Student: What surface does this 93-residue minibinder cover on its target, subunit B of the bacterial aspartyl/glutamyl-tRNA(Asn/Gln) amidotransferase?

Target sequence: MLTASKELSEYFEAAVAAHKSPKAISNWVMGDVMRVANERAVESEPDFSDLPVSPQNLAGMVALIDDGTISGKIAKTIFDKMVETGDDARTIVEREGLIQVTDEGAIGSMIDDILAANPDKVEEFRAGKDKLLGFFVGQVMQASGGKANPQAVNKLLSEKLQG

Starting binder: SGESASEQERDINEEQKEIIESYVDFLEDKGDQVEQYMKNGDDDKDELKEILDGNLILADKTMQRAKKNPKANKEQLKRLKKLKKKFKKLKSQ

Folding the sequences together gives this model.
């Protein structure tokens, strides 16, 4: 009992050491990791030192959720796949073709560079040439190799061009 | 308890299909916009070229995603092939 609680604490601390997201990691540990530990502990106490998802792999999955690579709605399915296969989250999402760039920092930086390179077109857009939104989106798609999410690009472009 | 392997595969395929559908819808809308620009005499070739180059890159990436599950994405693959042909034709004008 005290040993299981200590092992749970050690699992949590190892995951946070790998990715500094203690609230999200705590939620996953107390929810889905605990569920898996209990399911495996058929006539015994849960053993957090021998789970199919390591604290490092949990942290890696949470990092992908935090940066938007994994959507919230698919996160539990990816976790369950990690339990079943032993693969890390990135391997699963790459294999399944689920990778997108939705990170506002990364997309925003690309947009800033593109707008700075095209000041005359920015002026024309702000004067009413709405068609130039498509020009800017096209440049972001080229810069990102088609990985940037187009709805996120539209949203961030619109926000940055209004100012 | 967690999801079965069949439920996991279905959920993953649905997420993948939603991503693909949103990109295909976006590309179809952009294709219609370029056709409208050209019909209206809005013929700035540099601007149209940049739009179409971006659309082709996105179409290629979207096809790569769709080919990971070609049976489930059969209709989207047909739409993407049409879109690529359309963008290449518009770019050559």
């Amino acid at each position: 009992m005290l040993t299981a609680s200590k092992e749970l604490s050690e699992y949590f601390e190892a995951a946070v050491a790998a990715h500094k997201s203690p609230k999200a990691i705590s939620n996953w540990v107390m929810g889905d990791v605990m569920r898996v530990a209990n399911e495996r502990a058929v006539e015994s106490e849960p053993d957090f030192s021998d789970l199919p998802v390591s604290p490092q792999n949990l942290a890696g999955m949470v990092a992908l959720i935090d940066d938007g690579t994994i959507s919230g709605k698919i996160a539990k399915t990816i976790f369950d796949k990690m339990v079943e296969t032993g693969d890390d989250a990135r391997t699963i999402v790459e294999r399944e073709g689920l990778i997108q760039v939705t990170d506002e920092g990364a997309i925003g930086s690309m947009i800033d560079d593109i707008l700075a390179a095209n000041p005359d077109k920015v002026e024309e857009f702000r004067a009413g040439k709405d068609k130039l939104l498509g020009f800017f989106v096209g440049q972001v798609m080229q810069a990102s190799g088609g990985k940037a999410n187009p709805q996120a690009v539209n949203k961030l472009l619109s926000e940055k061009l209004q100012g | 308890s967690g999801e079965s392997a069949s439920e996991q595969e279905r959920d993953i395929n649905e997420e993948q299909k939603e991503i693909i559908e949103s990109y295909v819808d976006f590309l179809e809308d952009k294709g219609d916009q370029v056709e409208q620009y050209m019909k209206n005499g809005d013929d700035d070739k540099d601007e149209l070229k940049e739009i179409l180059d971006g659309n082709l890159i996105l179409a290629d990436k979207t096809m790569q995603r769709a080919k990971k599950n070609p049976k489930a994405n059969k209709e989207q693959l047909k739409r993407l092939k049409k879109l690529k042909k359309k963008f290449k034709k518009l770019k050559s004008q």

Tutor: Two binder helices lie across target helices and loops, from a patch around Thr77 and Leu98 to another around Lys131 and Phe135. The structures and binding effects here are computed, so treat them as plausible estimates rather than measurements.

Student: The first candidate gives the binder I57K and N69H. What happens?

Tutor: The pair is predicted to boost binding and becomes the working design. Ile57 lay against target Gln142 and Gly145, whereas Lys57 only grazes Gln142. Loop residue Asn69 had no steady partner, but His69 rests against target Glu96 and hydrogen-bonds to it, backbone included. That anchor may explain the gain, though neither mutation is tested alone.

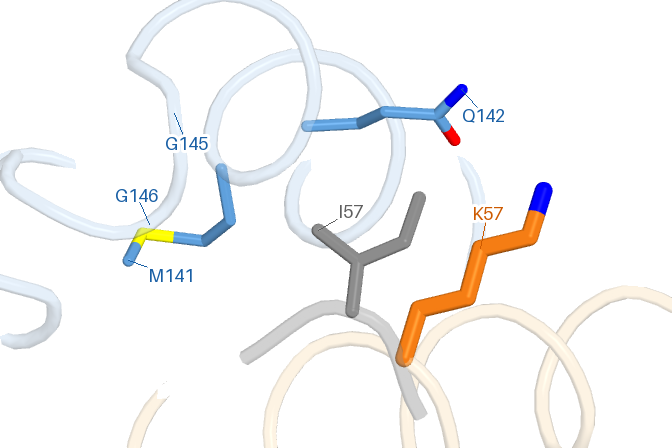
I57K near target Gln142 and Gly145, with the old side chain gray, the new one orange and target residues blue. These views use one predicted model apiece and draw its polar contacts as dashes; the description keeps to bonds found in a majority of the models.

Student: What about E47L, in the second helix?

Tutor: It is predicted to be helpful and is carried forward. Glu47 made salt bridges to target Lys129 and Lys131 but sat near the like-charged Glu124. Leu47 nestles against target Lys131, Leu132 and Phe135. Covering this greasy patch and removing the repulsion apparently outweigh the lost bridges.

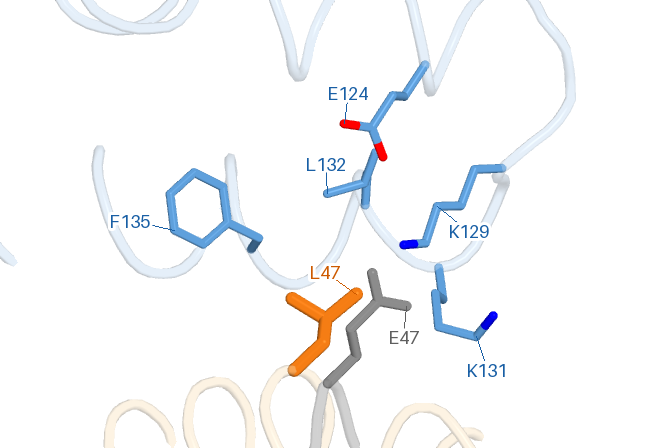
E47L among target Glu124, Lys129, Lys131, Leu132 and Phe135.

Student: And Q8T, in the first helix?

Tutor: It is predicted to be harmless, with no gain, so the working design stands. The shorter Thr8 keeps Gln8's contact with target Thr77 but loses its hydrogen bond to Glu84, which therefore seems dispensable.

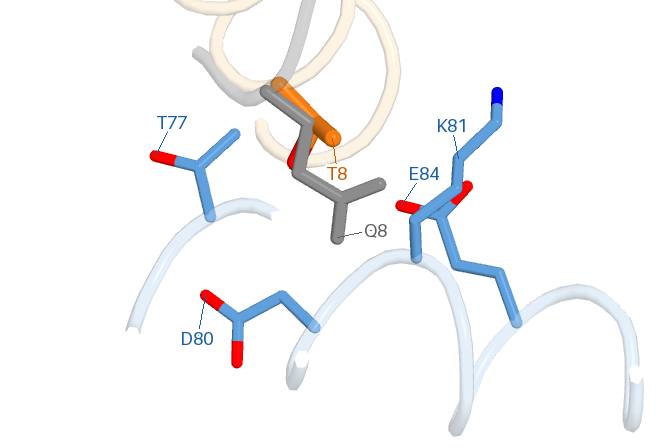
Q8T beside target Thr77 and Glu84.

Student: How do A5H and Q16Y fare?

Tutor: Together they are predicted to diminish binding. Ala5 brushed target Glu84, and His5 has no steady partner. Gln16 lay against target Gly97 and Leu98; Tyr16 keeps Leu98 and hydrogen-bonds to Glu96 instead of touching Gly97. The ring may suit this loop poorly, but either mutation could be responsible.

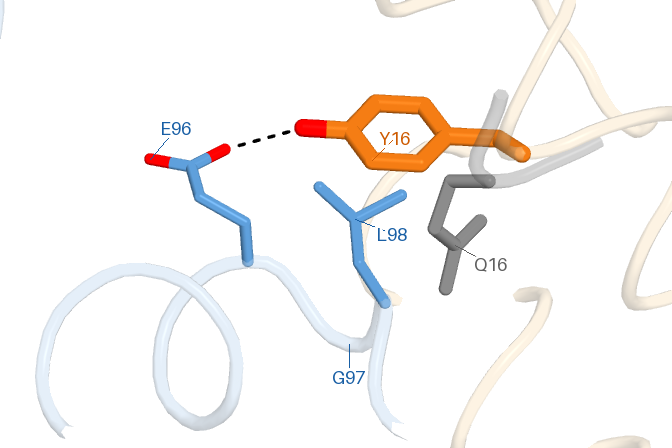
Q16Y beside target Glu96, Gly97 and Leu98.

Student: Suppose we combine E15Q, D42M and L47I?

Tutor: That is predicted to be harmful. Gln15 still touches target Ile74 and Leu98 but lacks Glu15's salt bridge to Lys73 and hydrogen bond to Ser71. Met42 forfeits Asp42's bridge to target Lys131. Ile47, branched closer to the backbone than leucine, retains only target Leu132. Any of these losses could matter.

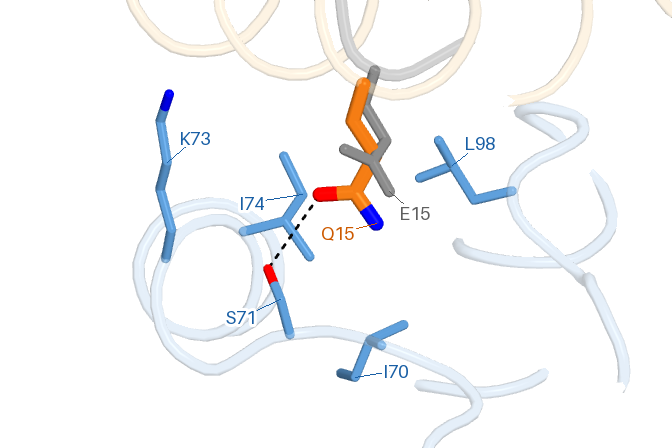
E15Q near target Ser71, Lys73, Ile74 and Leu98.

Student: What comes of G2E, L47E and H69R?

Tutor: Binding is predicted to diminish. Glu2 loses Gly2's faint contacts. Glu47 regains its lysine bridges but leaves target Leu132 and Phe135 and again approaches Glu124. Arg69 replaces histidine's hydrogen bonds to target Glu96 with a salt bridge. Undoing the helpful E47L probably accounts for at least part of the decline.

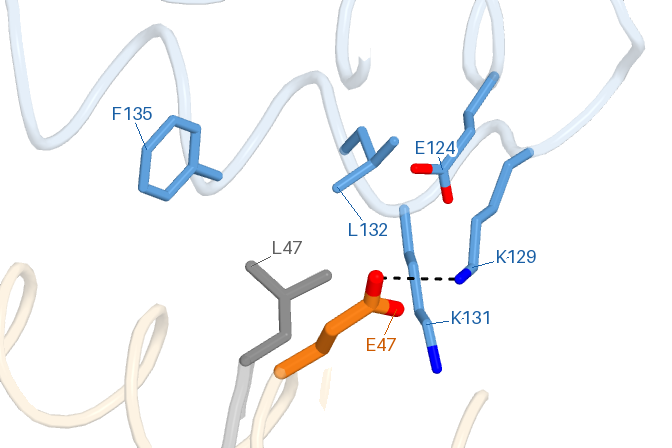
L47E among target Glu124, Lys129, Lys131, Leu132 and Phe135.

Student: Does D11E change anything?

Tutor: It is predicted to leave binding about the same and is not adopted. Asp11 only skimmed target Ile74 and Thr77. The longer Glu11 settles against Thr77, apparently too modest a contact to matter.

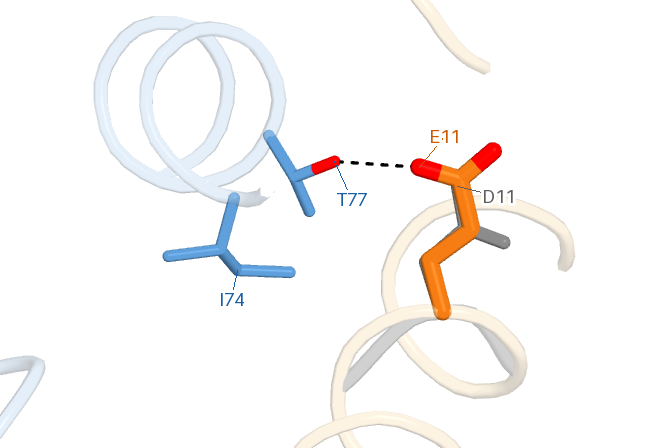
D11E beside target Ile74 and Thr77.

Student: What about two lysines, G2K and I12K?

Tutor: They are predicted to be harmful. Lys2 loses glycine's light contacts. Lys12 keeps Ile12's target neighbours, Thr77, Lys81, Glu96 and Leu98, and adds a salt bridge to Glu96. Confining a charge in this partly nonpolar site near Lys81 may cost more than the bridge returns, though G2K could contribute.

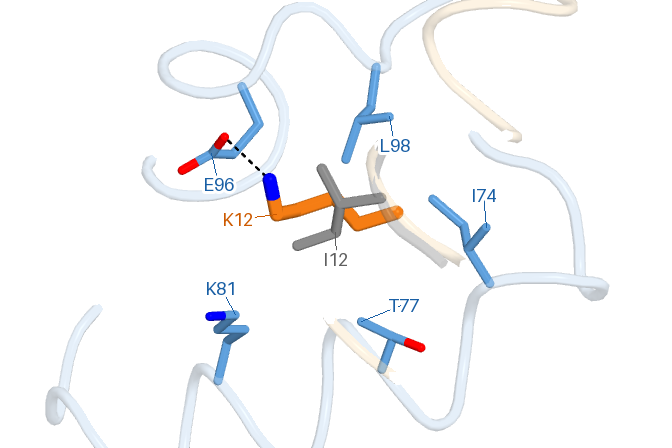
I12K among target Thr77, Lys81, Glu96 and Leu98.

Student: And Q16N by itself?

Tutor: The prediction is that it is harmless, without improving the working design. Gln16's contacts with target Gly97 and Leu98 give way to Asn16's hydrogen bonds with the backbone of Glu96 and Gly97, seemingly an even trade.

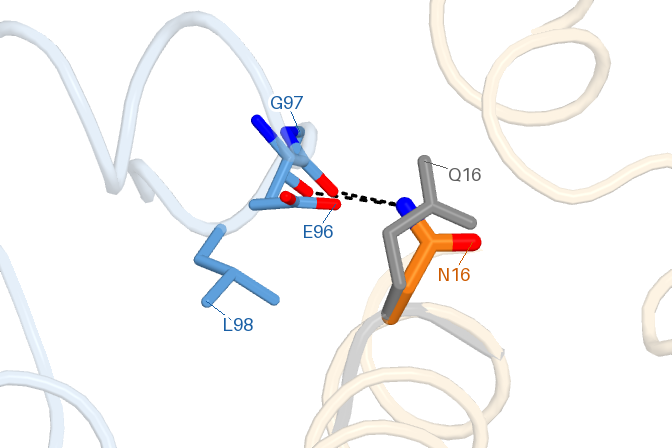
Q16N beside target Glu96, Gly97 and Leu98.

Student: How does a candidate with I19D, S22N and K57I do?

Tutor: It is predicted to diminish binding sharply, and the binder cannot be placed reliably, so new contacts are unknown. Ile19 rested on target Leu98 and Gln100, Ser22 hydrogen-bonded to Gln100 and Gln151, and Lys57 was marginal. Putting a charge against Leu98 is a plausible culprit, but it is not isolated.

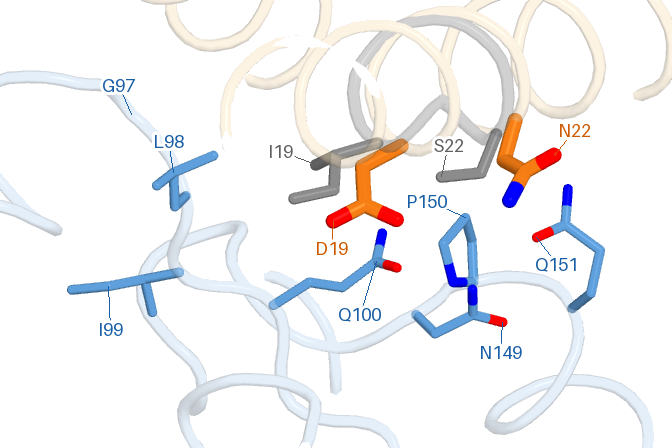
I19D and S22N laid onto the earlier pose, near target Leu98, Gln100 and Gln151.

Student: What does L58F do?

Tutor: It is predicted to be harmless but brings no advantage, so leucine stays. Phe58 keeps Leu58's contacts with target Met141 and Gly146 and reaches Pro150. Meanwhile binder Ser22 and Tyr23 lose some contacts, perhaps cancelling the benefit.

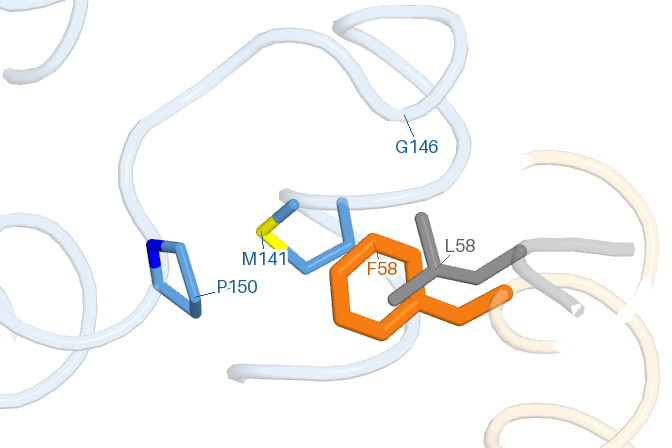
L58F near target Met141, Gly146 and Pro150.

Student: And F26L, Q64E and R65N together?

Tutor: They are predicted to boost binding, and all join the working design. Leu26 touches target Val137 and Pro150, as Phe26 did. Neither Gln64 nor Glu64 has a steady partner. Arg65 hydrogen-bonded to the backbone of target Gly97 and Ile99; Asn65 keeps the Gly97 bond and lies against that residue. Smaller side chains may seat more easily, but the contacts do not single out a cause.

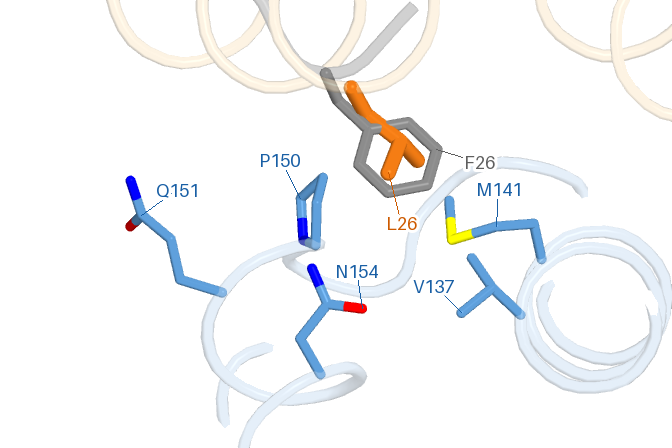
F26L near target Val137 and Pro150.

Student: What follows from I12H and Y37F?

Tutor: They are predicted to be very harmful. Compared with Ile12, His12 loses target Lys81 and gains a hydrogen bond to Glu96. Phe37 touches target Lys131 just as Tyr37 did. As with lysine, a polar replacement for Ile12 is suspect, though the missing tyrosine hydroxyl may matter, and the contacts hardly explain so large a drop.

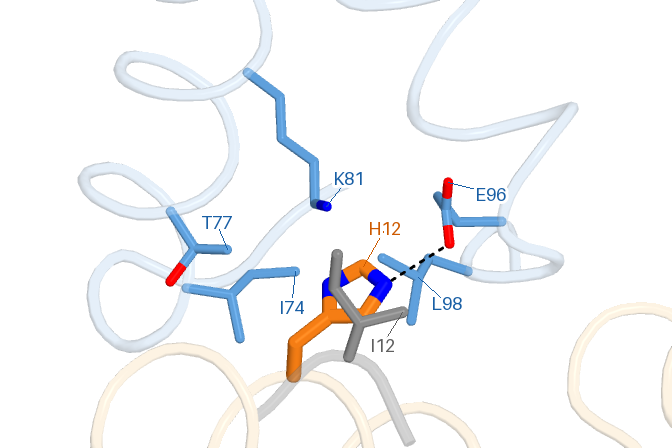
I12H among target Thr77, Lys81, Glu96 and Leu98.

Student: How about E3D with K68R?

Tutor: Binding is predicted to hold steady, and neither is kept. Asp3 loses Glu3's hydrogen bonds to target Thr77 and Asp80, but also escapes Asp80's like charge. Arg68 retains Lys68's bond to the backbone of target Glu94, adds one to Arg95's backbone and touches Glu96. These changes may offset each other or simply matter little.

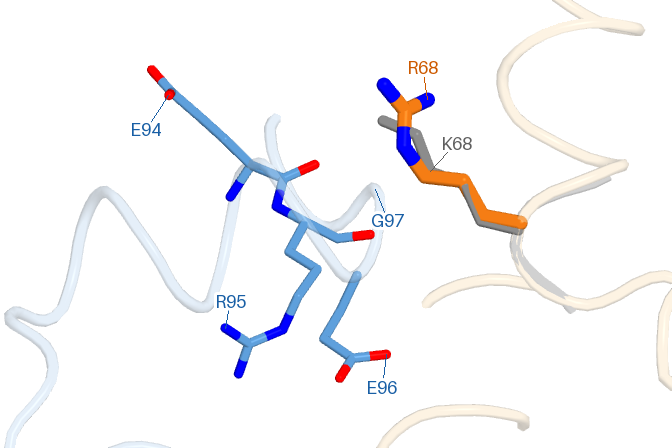
K68R beside target Glu94, Arg95 and Glu96.

Student: What if G2E accompanies Q16N?

Tutor: That is predicted to be harmless, leaving the working design unchanged. Asn16 again exchanges glutamine's contacts for backbone hydrogen bonds to target Glu96 and Gly97. Glu2 gives up only Gly2's glancing touches on target Arg35, Glu39 and Asp80.

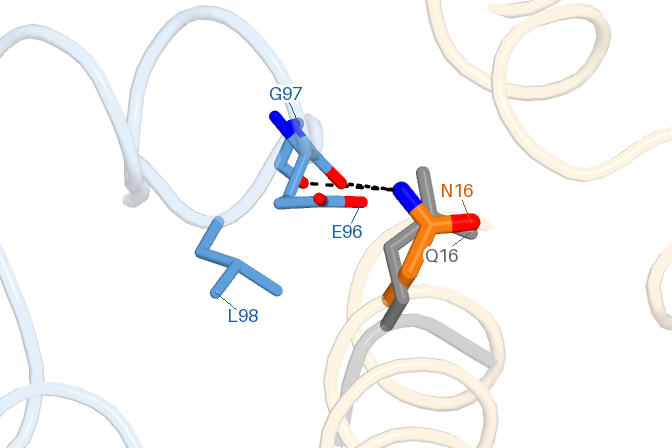
Q16N next to target Glu96, Gly97 and Leu98.

Student: And S1L, D44Y and L47A?

Tutor: These are predicted to diminish binding greatly, leaving no trustworthy bound arrangement. Ser1 was peripheral, but Asp44 formed salt bridges with target Lys129 and Lys131, and Leu47 covered Lys131, Leu132 and Phe135. Tyrosine lacks the charge and alanine the reach, so two neighbouring anchors probably fail together.

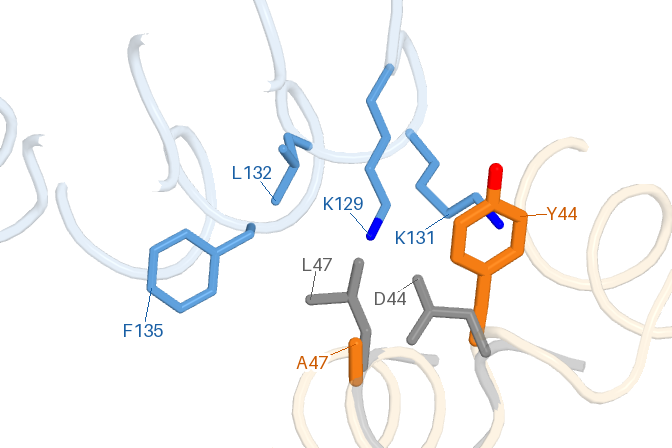
L47A and D44Y laid onto the earlier pose, near target Lys129, Lys131, Leu132 and Phe135.

Student: What do G2E and S4E do?

Tutor: They are predicted to be harmless, with no gain worth keeping. Gly2 hardly reached the target, Ser4 had no steady contact, and neither glutamate finds one. Binder Glu3 also loses its hydrogen bonds, suggesting that this tail contributes little.

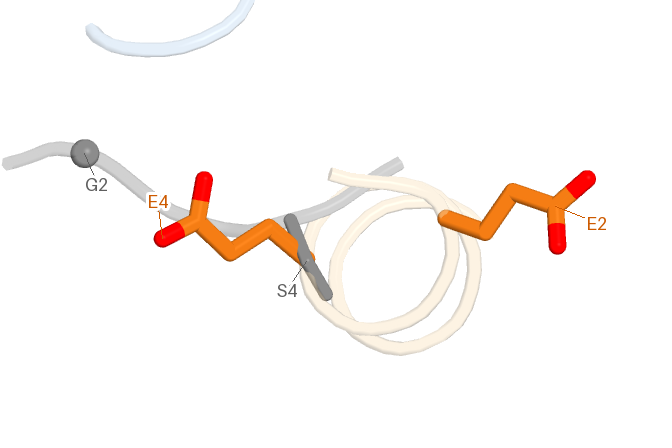
G2E and S4E, with the old binder laid onto the new pose and no target residue close enough to draw.

Student: What about D44N with L58F?

Tutor: The combination is predicted to be strongly harmful. Neutral Asn44 only brushes target Lys129 and Lys131, losing both of Asp44's salt bridges. Phe58 keeps target Met141 and adds Gly146. Since L58F alone was tolerated, albeit in an earlier working design, the lost charge is the likelier cause.

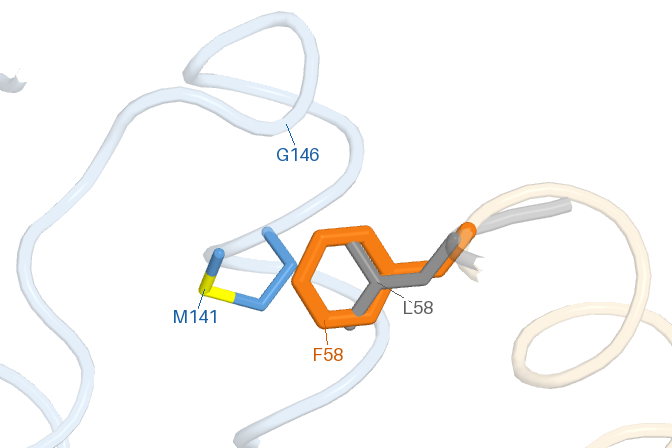
L58F beside target Met141 and Gly146.

Student: Which design comes out best overall?

Tutor: The one carrying F26L, E47L, I57K, Q64E, R65N and N69H. It is predicted to bind far better than the start, with a confidently modelled interface.

Final binder: SGESASEQERDINEEQKEIIESYVDLLEDKGDQVEQYMKNGDDDKDLLKEILDGNLKLADKTMENAKKHPKANKEQLKRLKKLKKKFKKLKSQ

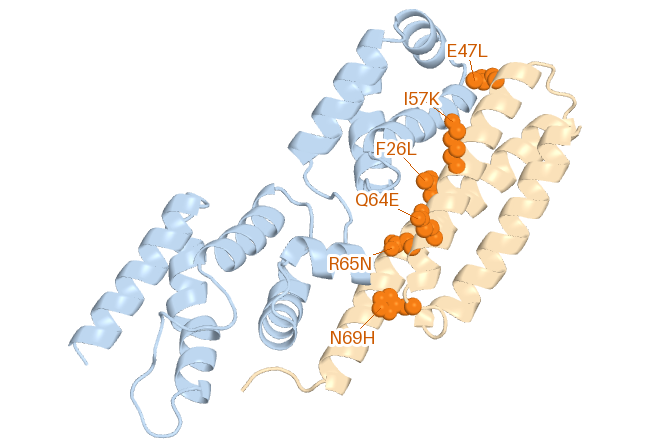
The final complex, with the target pale blue, the binder pale orange and side chains that differ from the start as orange spheres.

Student: So what does this target want from a binder?

Tutor: The predictions favor nonpolar anchors flanked by well-placed charges. The clearest case is binder Leu47 against target Leu132 and Phe135, with acidic Asp44 nearby to meet Lys129 and Lys131. Binder Ile12 and Ile19 cover target Leu98, while Leu26 and Leu58 supply nonpolar contact with Val137, Pro150 and Met141.

Among polar contacts, the predictions favor keeping binder Glu15 opposite target Lys73 and Asp42 opposite Lys131, with Asn65 and His69 hydrogen-bonding to Gly97 and Glu96. Binder Tyr23 also bonds to target Gln100 and the loop around Lys147, though it is never varied. Binder positions 2, 4, 8 and 11 tolerate the changes tried.

The predictions argue against charging or shrinking position 47, neutralizing 44, or putting polar side chains at 12 and 19, although most of that evidence comes from combined mutations. An extra salt bridge is no guarantee of better predicted binding when it costs a well-fitted nonpolar side chain.